# Mutating a nanobody against an ArsR family transcriptional regulator

Target, an ArsR family transcriptional regulator from Gammaproteobacteria: MDNQHTIAIFEALSSVVRLDAFRLLVRMGKEGMVAGEMAKTLTVSPANLSFHLKALTQAGLLAVEQQGRFQRYRANIPVIVERIP

Starting nanobody, numbered sequentially along the chain: EVQLVESGGGLVQAGGSLRLSCAASGSLSSVLVMGWYRQAPGKQRVVVASINEVGSTDYSNSVKGRFTISRDNAKNTVYLQMNSLKPEDTAVYYCWLLSHDIRFYWGQGTQVTVSS

The predicted pose of the binder on its target:
């Protein structure tokens, strides 16, 4: 039970970039952060980061909101916690 | 290695207040976020409130304005002040935390019963 949930989270966060992005968004709380600022903060290319943010979003770990031409991401903590077995 | 100990639950009349506490102990790295979820019989668990390491809070719509989460960083303790309680708030309340090394922990739960 605990092990299965932990393994699923680690699989989604197996990339150093994805792990760092997730930790950053948890610290930003409900405000989240726009993808461009994340790329600067994490020192990664926007294209590389976009790939990883899509993967995290598809895994249910992030939510995204369109703000004009920018995409703002947040850690989706309630969904993760509510799905723990 | 990591233990979460909840306290403060009980029986209270509608309109009343309770304060839940949760202390984290053991071999714990830094805490990214702590919070509470609740589960009533026959219902799905629902996150009620969370607070991250910089003090940013989030609440479910059903408790906004009535519940307040706070944290004592020195003690790795989180509190849930529950005001204007309703019978619909009756549930087992569980403390949870996410550590910096991306591990989730949760406690045994504390019963809150709100009578009309």

All structures and effects described here were predicted, and none rests on a measurement.

## Round 1: Asn52→Thr and Phe104→Met

The variant carrying Asn52→Thr and Phe104→Met was predicted to bind about as strongly as the parent sequence, which was retained. In CDR2, Asn52 had donated hydrogen bonds to the backbone of target Val26 and Arg27; threonine kept only the Arg27 bond but also packed against that residue. In CDR3, methionine preserved phenylalanine's contacts with target Ile80 and Val81 and gave up Ile84. Small gains and losses may have cancelled.

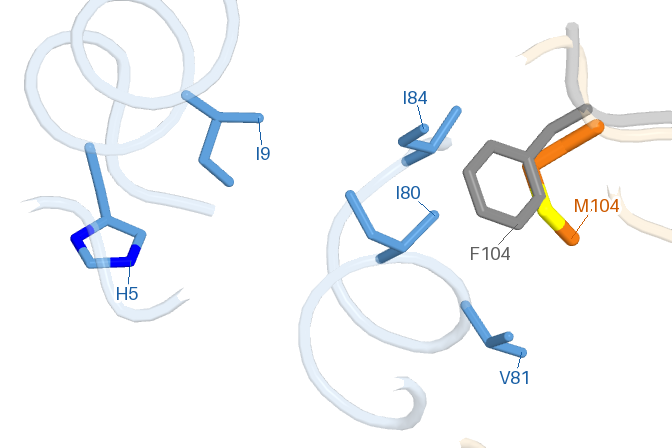
Phe104→Met beside target Ile80, Val81 and Ile84, with the old side chain gray, the new one orange and target residues blue. Here and below, any dashes link polar atoms that lie close in one sampled model; the text goes by what most predictions agree on, which may be fewer bonds.

## Round 2: Val54→Asp, His100→Trp and Phe104→Trp

This triple mutant was expected to bind far more weakly than the parent sequence, and was discarded. Asp54 in CDR2 lost valine's light contact with target Arg27. Both CDR3 tryptophans, however, widened their contacts: Trp100 added target Arg27 to Arg23, and Trp104 added Ile77 to Ile80, Val81 and Ile84. These changes did not explain so large a decline.

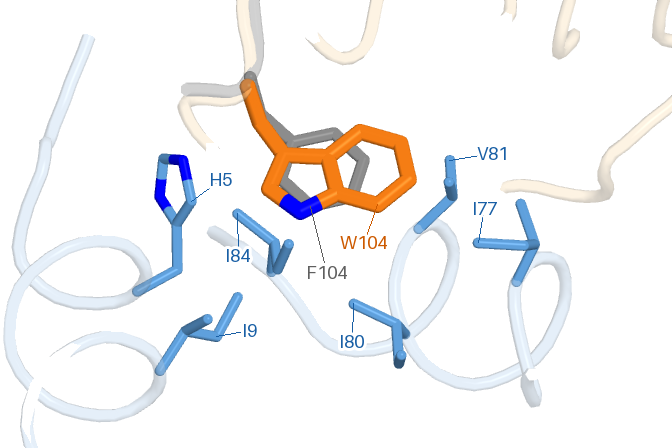
Phe104→Trp among target Ile77, Ile80, Val81 and Ile84.

## Round 3: Ser56→Ala, Asp58→Tyr and Leu98→Tyr

The forecast for these mutations was much worse binding, with no reliable placement of the nanobody. Ser56 and Asp58 in CDR2 had lain at the edge of the target's Gly29–Lys30 loop, while Leu98 in CDR3 had grazed target Phe22, Val26 and Ile77. Tyrosine may have been too large for that nonpolar recess, although no mutation was tested alone.

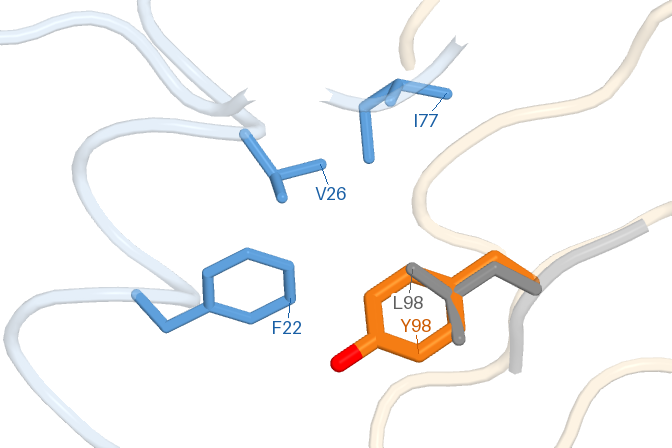
Leu98→Tyr near target Phe22, Val26 and Ile77.

## Round 4: Asp58→Gly

Asp58→Gly left predicted target engagement comparable to that of the parent sequence and was not adopted. The aspartate had only brushed target Lys30, and glycine made no lasting contact. Binder Phe104 also slipped off target Ile80. In this arrangement, the acidic side chain apparently contributed little.

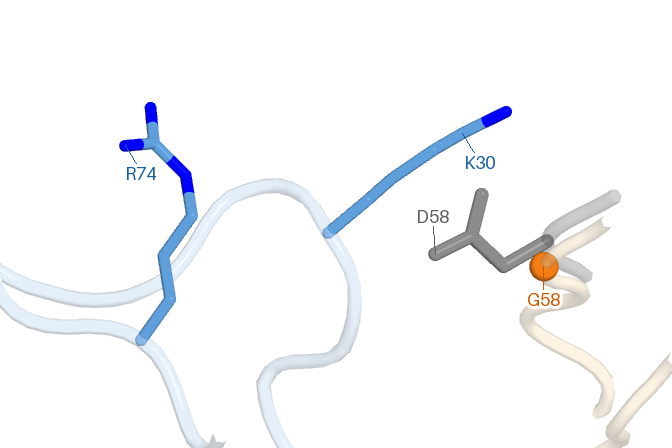
Asp58→Gly near target Lys30 and Arg74.

## Round 5: Asp101→Tyr and Ile102→Tyr

One would expect this CDR3 double mutant to bind about as tightly as the parent sequence, which stayed in place. Ile102 had packed against target Leu19 and Phe22. Tyr102 added Leu13 and Arg23, and hydrogen-bonded to Arg23 and the backbones of Ile9 and Leu19. Meanwhile, Tyr101 lost aspartate's faint contact with target Arg23, and binder Leu32 moved from target Val26 to Arg23. A richer set of contacts brought no net benefit.

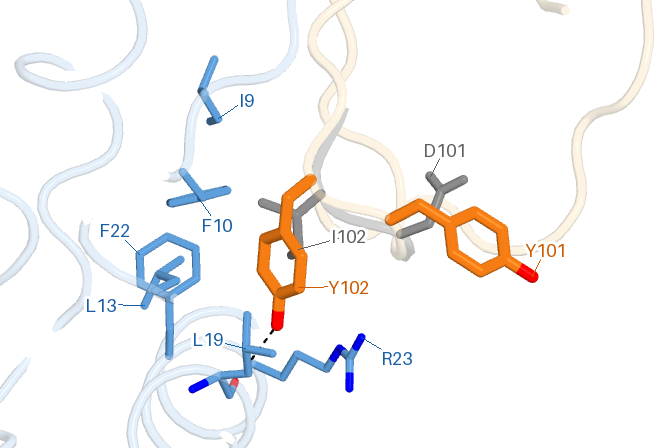
Asp101→Tyr and Ile102→Tyr near target Leu13, Leu19, Phe22 and Arg23.

## Round 6: Leu98→Asn and Ile102→Val

The variant with Leu98→Asn and Ile102→Val was modelled as binding much less strongly, and no dependable complex emerged. Asparagine put a polar amide where leucine had bordered target Phe22, Val26 and Ile77, while valine shortened the side chain that had reached Leu19 and Phe22. Either could have weakened the hydrophobic seating of CDR3.

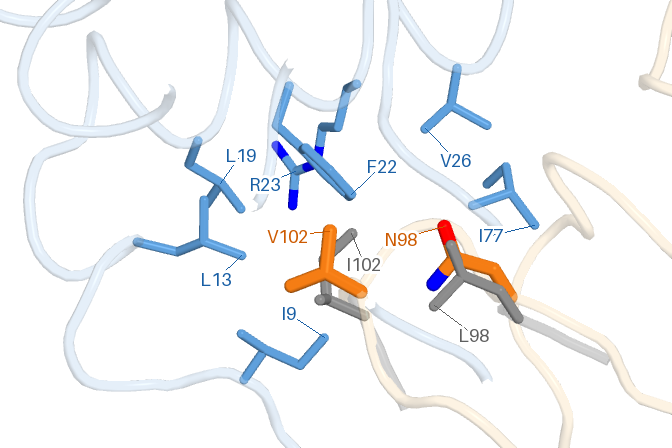
Leu98→Asn and Ile102→Val near target Leu19, Phe22, Val26 and Ile77.

## Round 7: Asp101→Ser

Asp101→Ser gave predicted binding on par with the parent sequence, and was not carried forward. Serine, like aspartate, only skimmed target Arg23, while binder Ile102 picked up target Leu13. The negative charge seemed dispensable despite the nearby arginine.

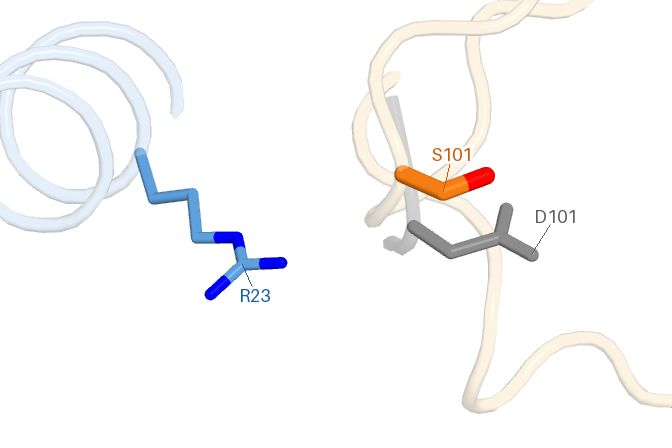
Asp101→Ser beside target Arg23.

## Round 8: Thr57→Asp, Trp96→Asp and Ile102→Met

The predicted result of these mutations was far worse binding, and the nanobody found no convincing position. Thr57 had hydrogen-bonded through its backbone to target Lys30, and Ile102 had rested on Leu19 and Phe22. Trp96, at the base of CDR3, had covered target Ile77 and Val81. Placing a charge against those nonpolar residues was the most plausible cause, though it was not isolated.

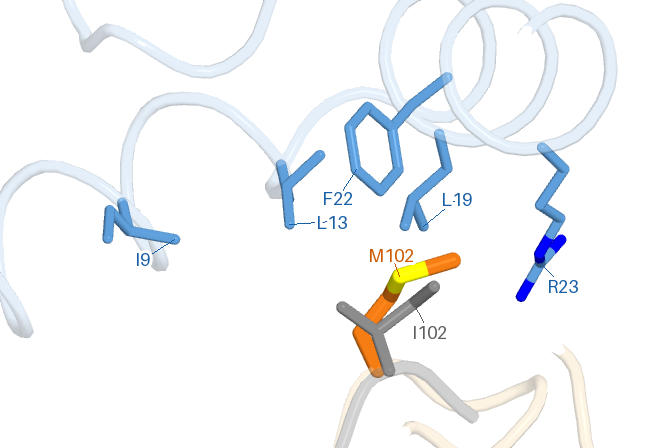
Ile102→Met near target Leu13, Leu19 and Phe22.

## Round 9: Ser56→Leu

Ser56→Leu improved predicted target engagement, and the variant became the parent sequence. Serine had lightly touched target Gly29 and Lys30; leucine lay just as lightly along Arg27, Met28 and Gly29. It may have offered some nonpolar cover where the target helix ends, but no firm new contact accounted for the gain.

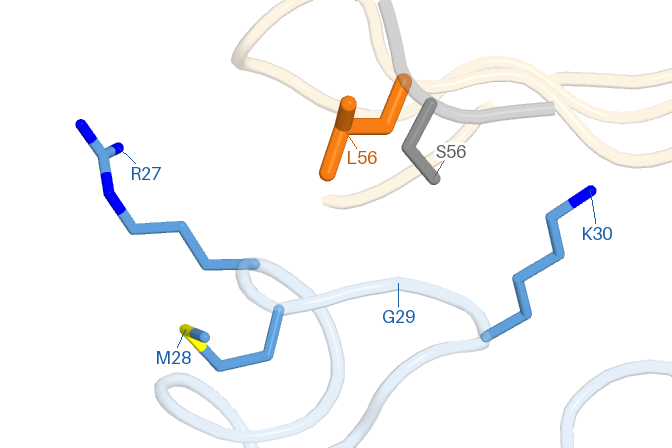
Ser56→Leu near target Arg27, Met28, Gly29 and Lys30.

## Round 10: Val54→Phe

The Val54→Phe variant was expected to bind more weakly than the parent sequence, so valine stayed. Both side chains packed against target Arg27. The ring found no additional partner, and the contacts left the decline unexplained.

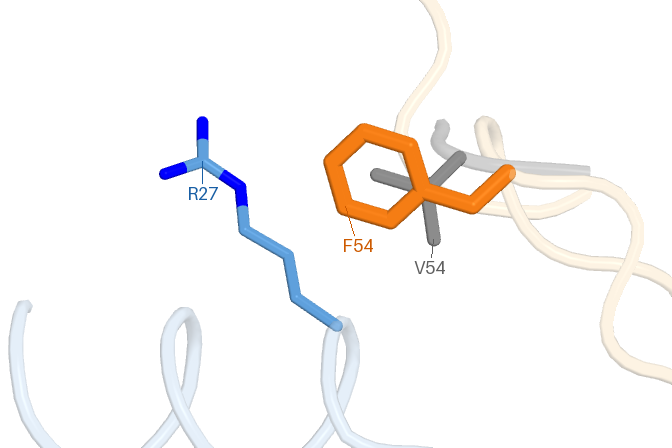
Val54→Phe beside target Arg27.

## Round 11: Asn52→Ser

The Asn52→Ser variant was computed to bind less strongly and was set aside. Serine lost both hydrogen bonds to the backbone of target Val26 and Arg27, keeping only a glancing contact. Carbonyls near the end of a helix often lack partners, and asparagine's amide probably reached these better. The similarly short threonine of round 1 had kept one bond and added packing.

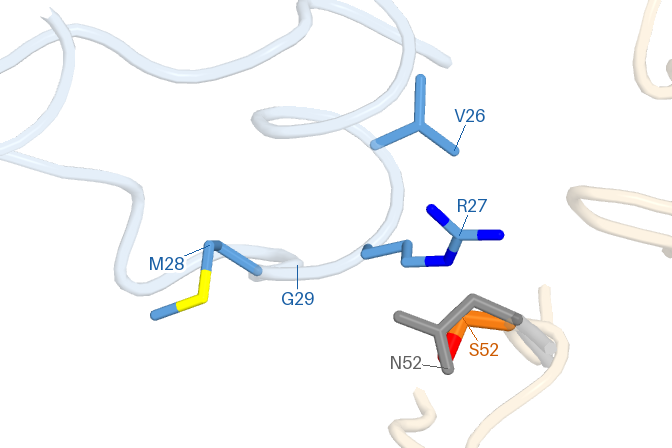
Asn52→Ser near target Val26 and Arg27.

## Round 12: Asp101→Thr and Phe104→Gln

This double mutant was predicted to bind more strongly, and it became the parent sequence. Thr101 remained marginal to target Arg23. Phe104 had by then been packing against target Ile7, Val81 and Ile84, with backbone hydrogen bonds to Thr6 and Ile7; glutamine instead bonded to the backbone of Ile80 and Ile84.

The nanobody also shifted. Its Asp58 formed a salt bridge with target Lys30, Leu98 met Ile80, and framework Trp106 met Val81. Its Val33 drew away from target Val26, and framework Arg45 released the backbone of Val81 and Ile84. The gain could not be assigned to either mutation alone.

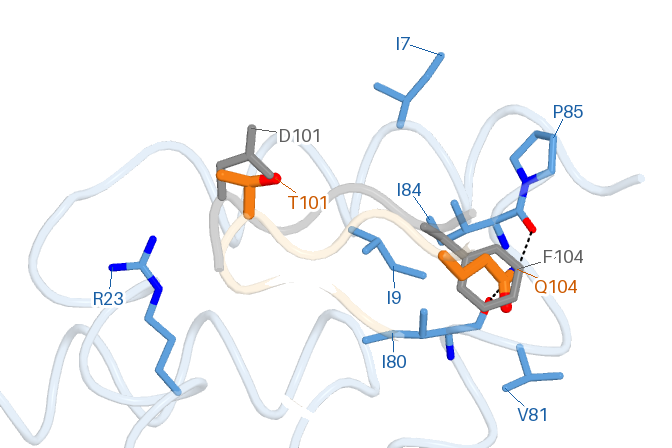
Asp101→Thr and Phe104→Gln with target Arg23, Ile80, Val81 and Ile84.

## Round 13: Asp58→Ser and Gln104→Phe

The computed outlook for this pair was worse binding, and both were dropped. Serine removed the salt bridge to target Lys30, and phenylalanine traded glutamine's hydrogen bonds for packing on Val81. The nanobody moved again, restoring its Arg45 bonds but losing the new Leu98 and Trp106 contacts. Since Asp58 had been expendable in round 4, suspicion leaned toward phenylalanine, though the salt bridge had been absent then.

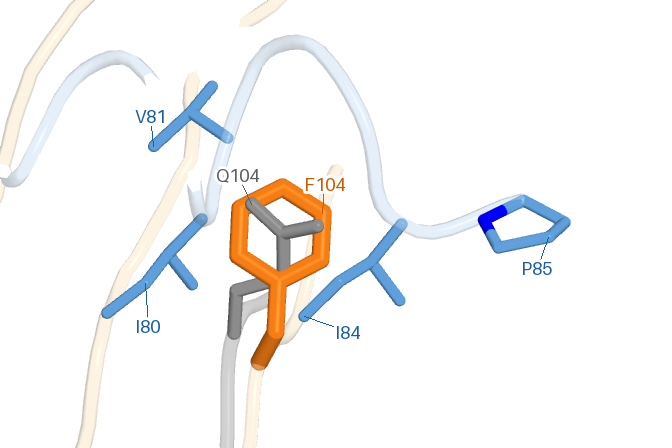
Gln104→Phe near target Ile80, Val81 and Ile84.

## Round 14: Ser29→Phe, Thr101→Asp and Gln104→Phe

These mutations reduced predicted engagement relative to the parent sequence, which was kept. Position 29 in CDR1 had no stable target contact before or after, and position 101 still only grazed target Arg23. Phenylalanine again replaced the hydrogen bonds at position 104 with packing on target Val81, and the Lys30 salt bridge disappeared. Undoing round 12 probably mattered more than the CDR1 change.

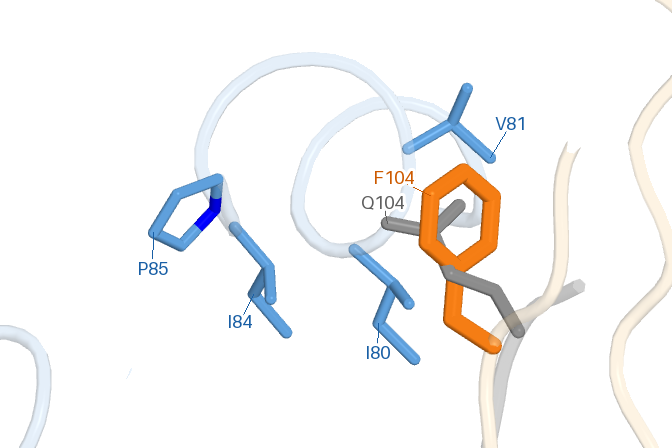
Gln104→Phe beside target Val81, with Ile80, Ile84 and Pro85.

## Round 15: Val54→Tyr and Leu56→Phe

One would expect this variant to bind far more weakly than the parent sequence, and it was discarded. Tyr54 packed on target Arg27 as valine had, Phe56 brushed Arg27 and Met28 but no longer Gly29, and binder Leu98 left target Ile80. Two neighboring rings may have crowded CDR2, although the contact changes were small for such a loss.

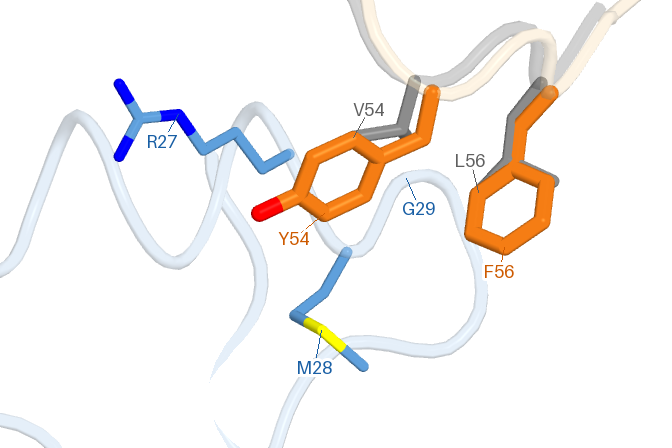
Val54→Tyr and Leu56→Phe near target Arg27, Met28 and Gly29.

## Round 16: Val33→Ile, Ser99→Leu and Gln104→Leu

This variant was predicted to bind more strongly and became the parent sequence. In CDR1, isoleucine's extra carbon turned faint contacts with target Val26 and Ile77 into definite packing. Position 99 in CDR3 stayed clear of the target. Leu104 exchanged glutamine's hydrogen bonds for packing on target Val81, and binder Arg45 regained its bonds to the target backbone.

Better hydrophobic fit plausibly outweighed the loss of the Lys30 salt bridge and of packing by binder Val54 and Trp106. The three mutations were not separated, however.

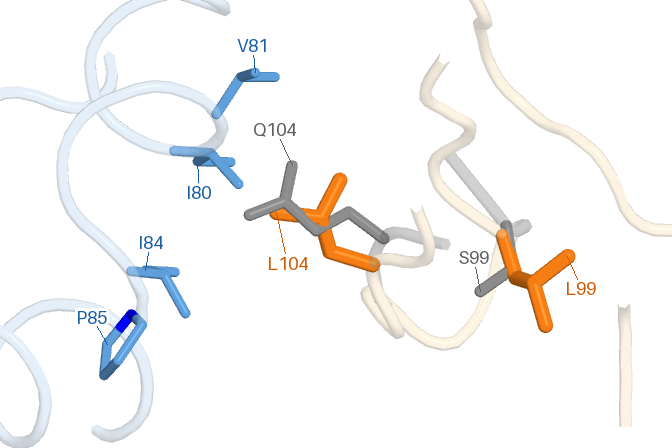
Ser99→Leu and Gln104→Leu with target Ile80, Val81, Ile84 and Pro85.

## Round 17: Leu32→Phe

Leu32→Phe was expected to weaken binding, so leucine was retained. Both residues packed against target Arg23 and Val26 from CDR1. The flat ring may have fitted less well, but the contacts showed no cause.

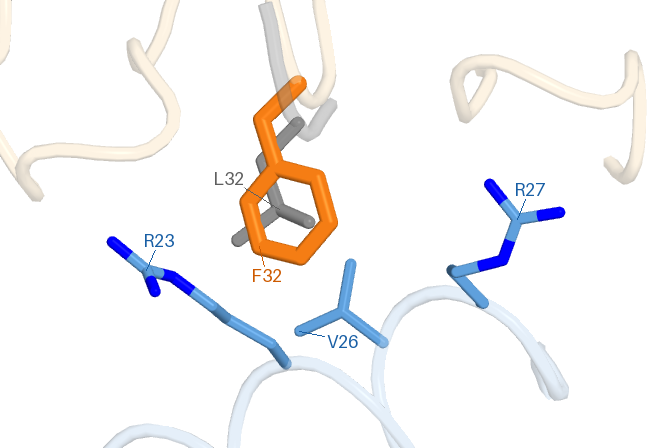
Leu32→Phe against target Arg23 and Val26.

## Round 18: Asn52→Leu and Val54→Met

The forecast for this pair was much worse binding, and neither was kept. Leu52 packed on target Val26 and Arg27 but could not hydrogen-bond to their backbone as asparagine had. Met54 remained peripheral, and binder Glu53 stopped packing on target Arg27. In line with round 11, the lost hydrogen bonds were the likelier cause.

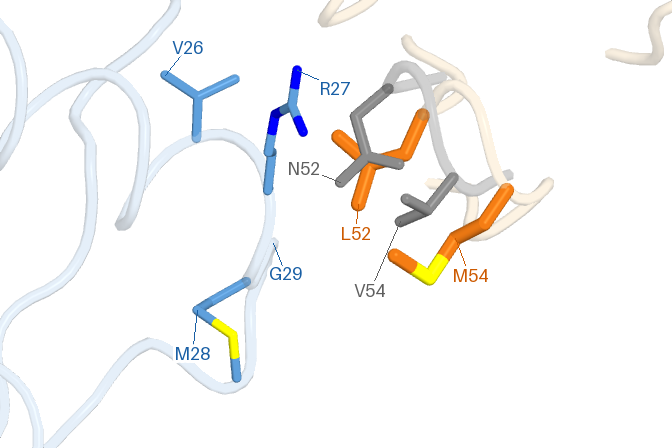
Asn52→Leu and Val54→Met near target Val26 and Arg27.

## What the target asked of a binder

The best design came from round 16 and carried Val33→Ile, Ser56→Leu, Asp101→Thr, Ser99→Leu and Phe104→Leu. It had a confidently modelled interface and was predicted to bind far better than the starting nanobody.

Final sequence: EVQLVESGGGLVQAGGSLRLSCAASGSLSSVLIMGWYRQAPGKQRVVVASINEVGLTDYSNSVKGRFTISRDNAKNTVYLQMNSLKPEDTAVYYCWLLLHTIRLYWGQGTQVTVSS

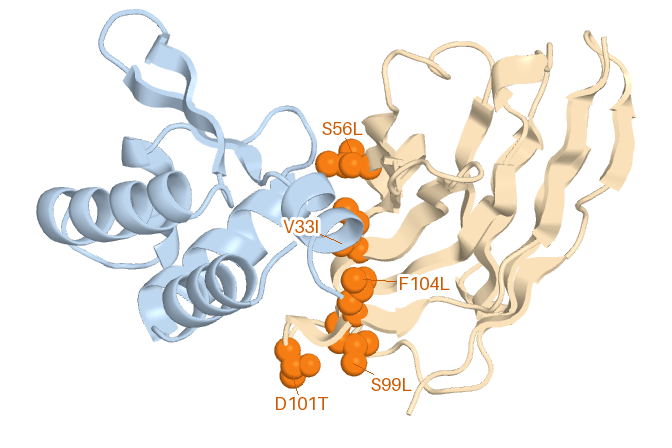
The final complex, with the target pale blue, the binder pale orange and side chains differing from the start as orange spheres.

The predictions favored hydrophobic cover for the target's helices. Binder Leu32 and Ile33 met target Val26, Ile102 met Leu13, Leu19 and Phe22, and Trp96, Leu98 and Leu104 covered Ile77, Ile80 and Val81. The framework took part too, with Tyr37 and Val47 on target Val81 and Trp106 on Pro85. At position 104, leucine and glutamine each appeared in an improved variant, always alongside other mutations.

The favored polar contacts were specific. Binder Asn52 supplied hydrogen bonds to the backbone of target Val26 and Arg27, and Arg45 did so for Val81 and Ile84. Binder Glu53 paired with target Arg27, and the His100 backbone bonded to Arg23. Leucine suited the rim at position 56, while positions 58 and 101 needed no charge in the starting design.

The predictions argued against removing the Asn52 hydrogen bonds and against phenylalanine at positions 32 and 54. Less directly, they disfavored any other replacement tried for Val54 and polar substitutions at Trp96 or Leu98. Larger side chains and more contacts did not in themselves improve predicted binding.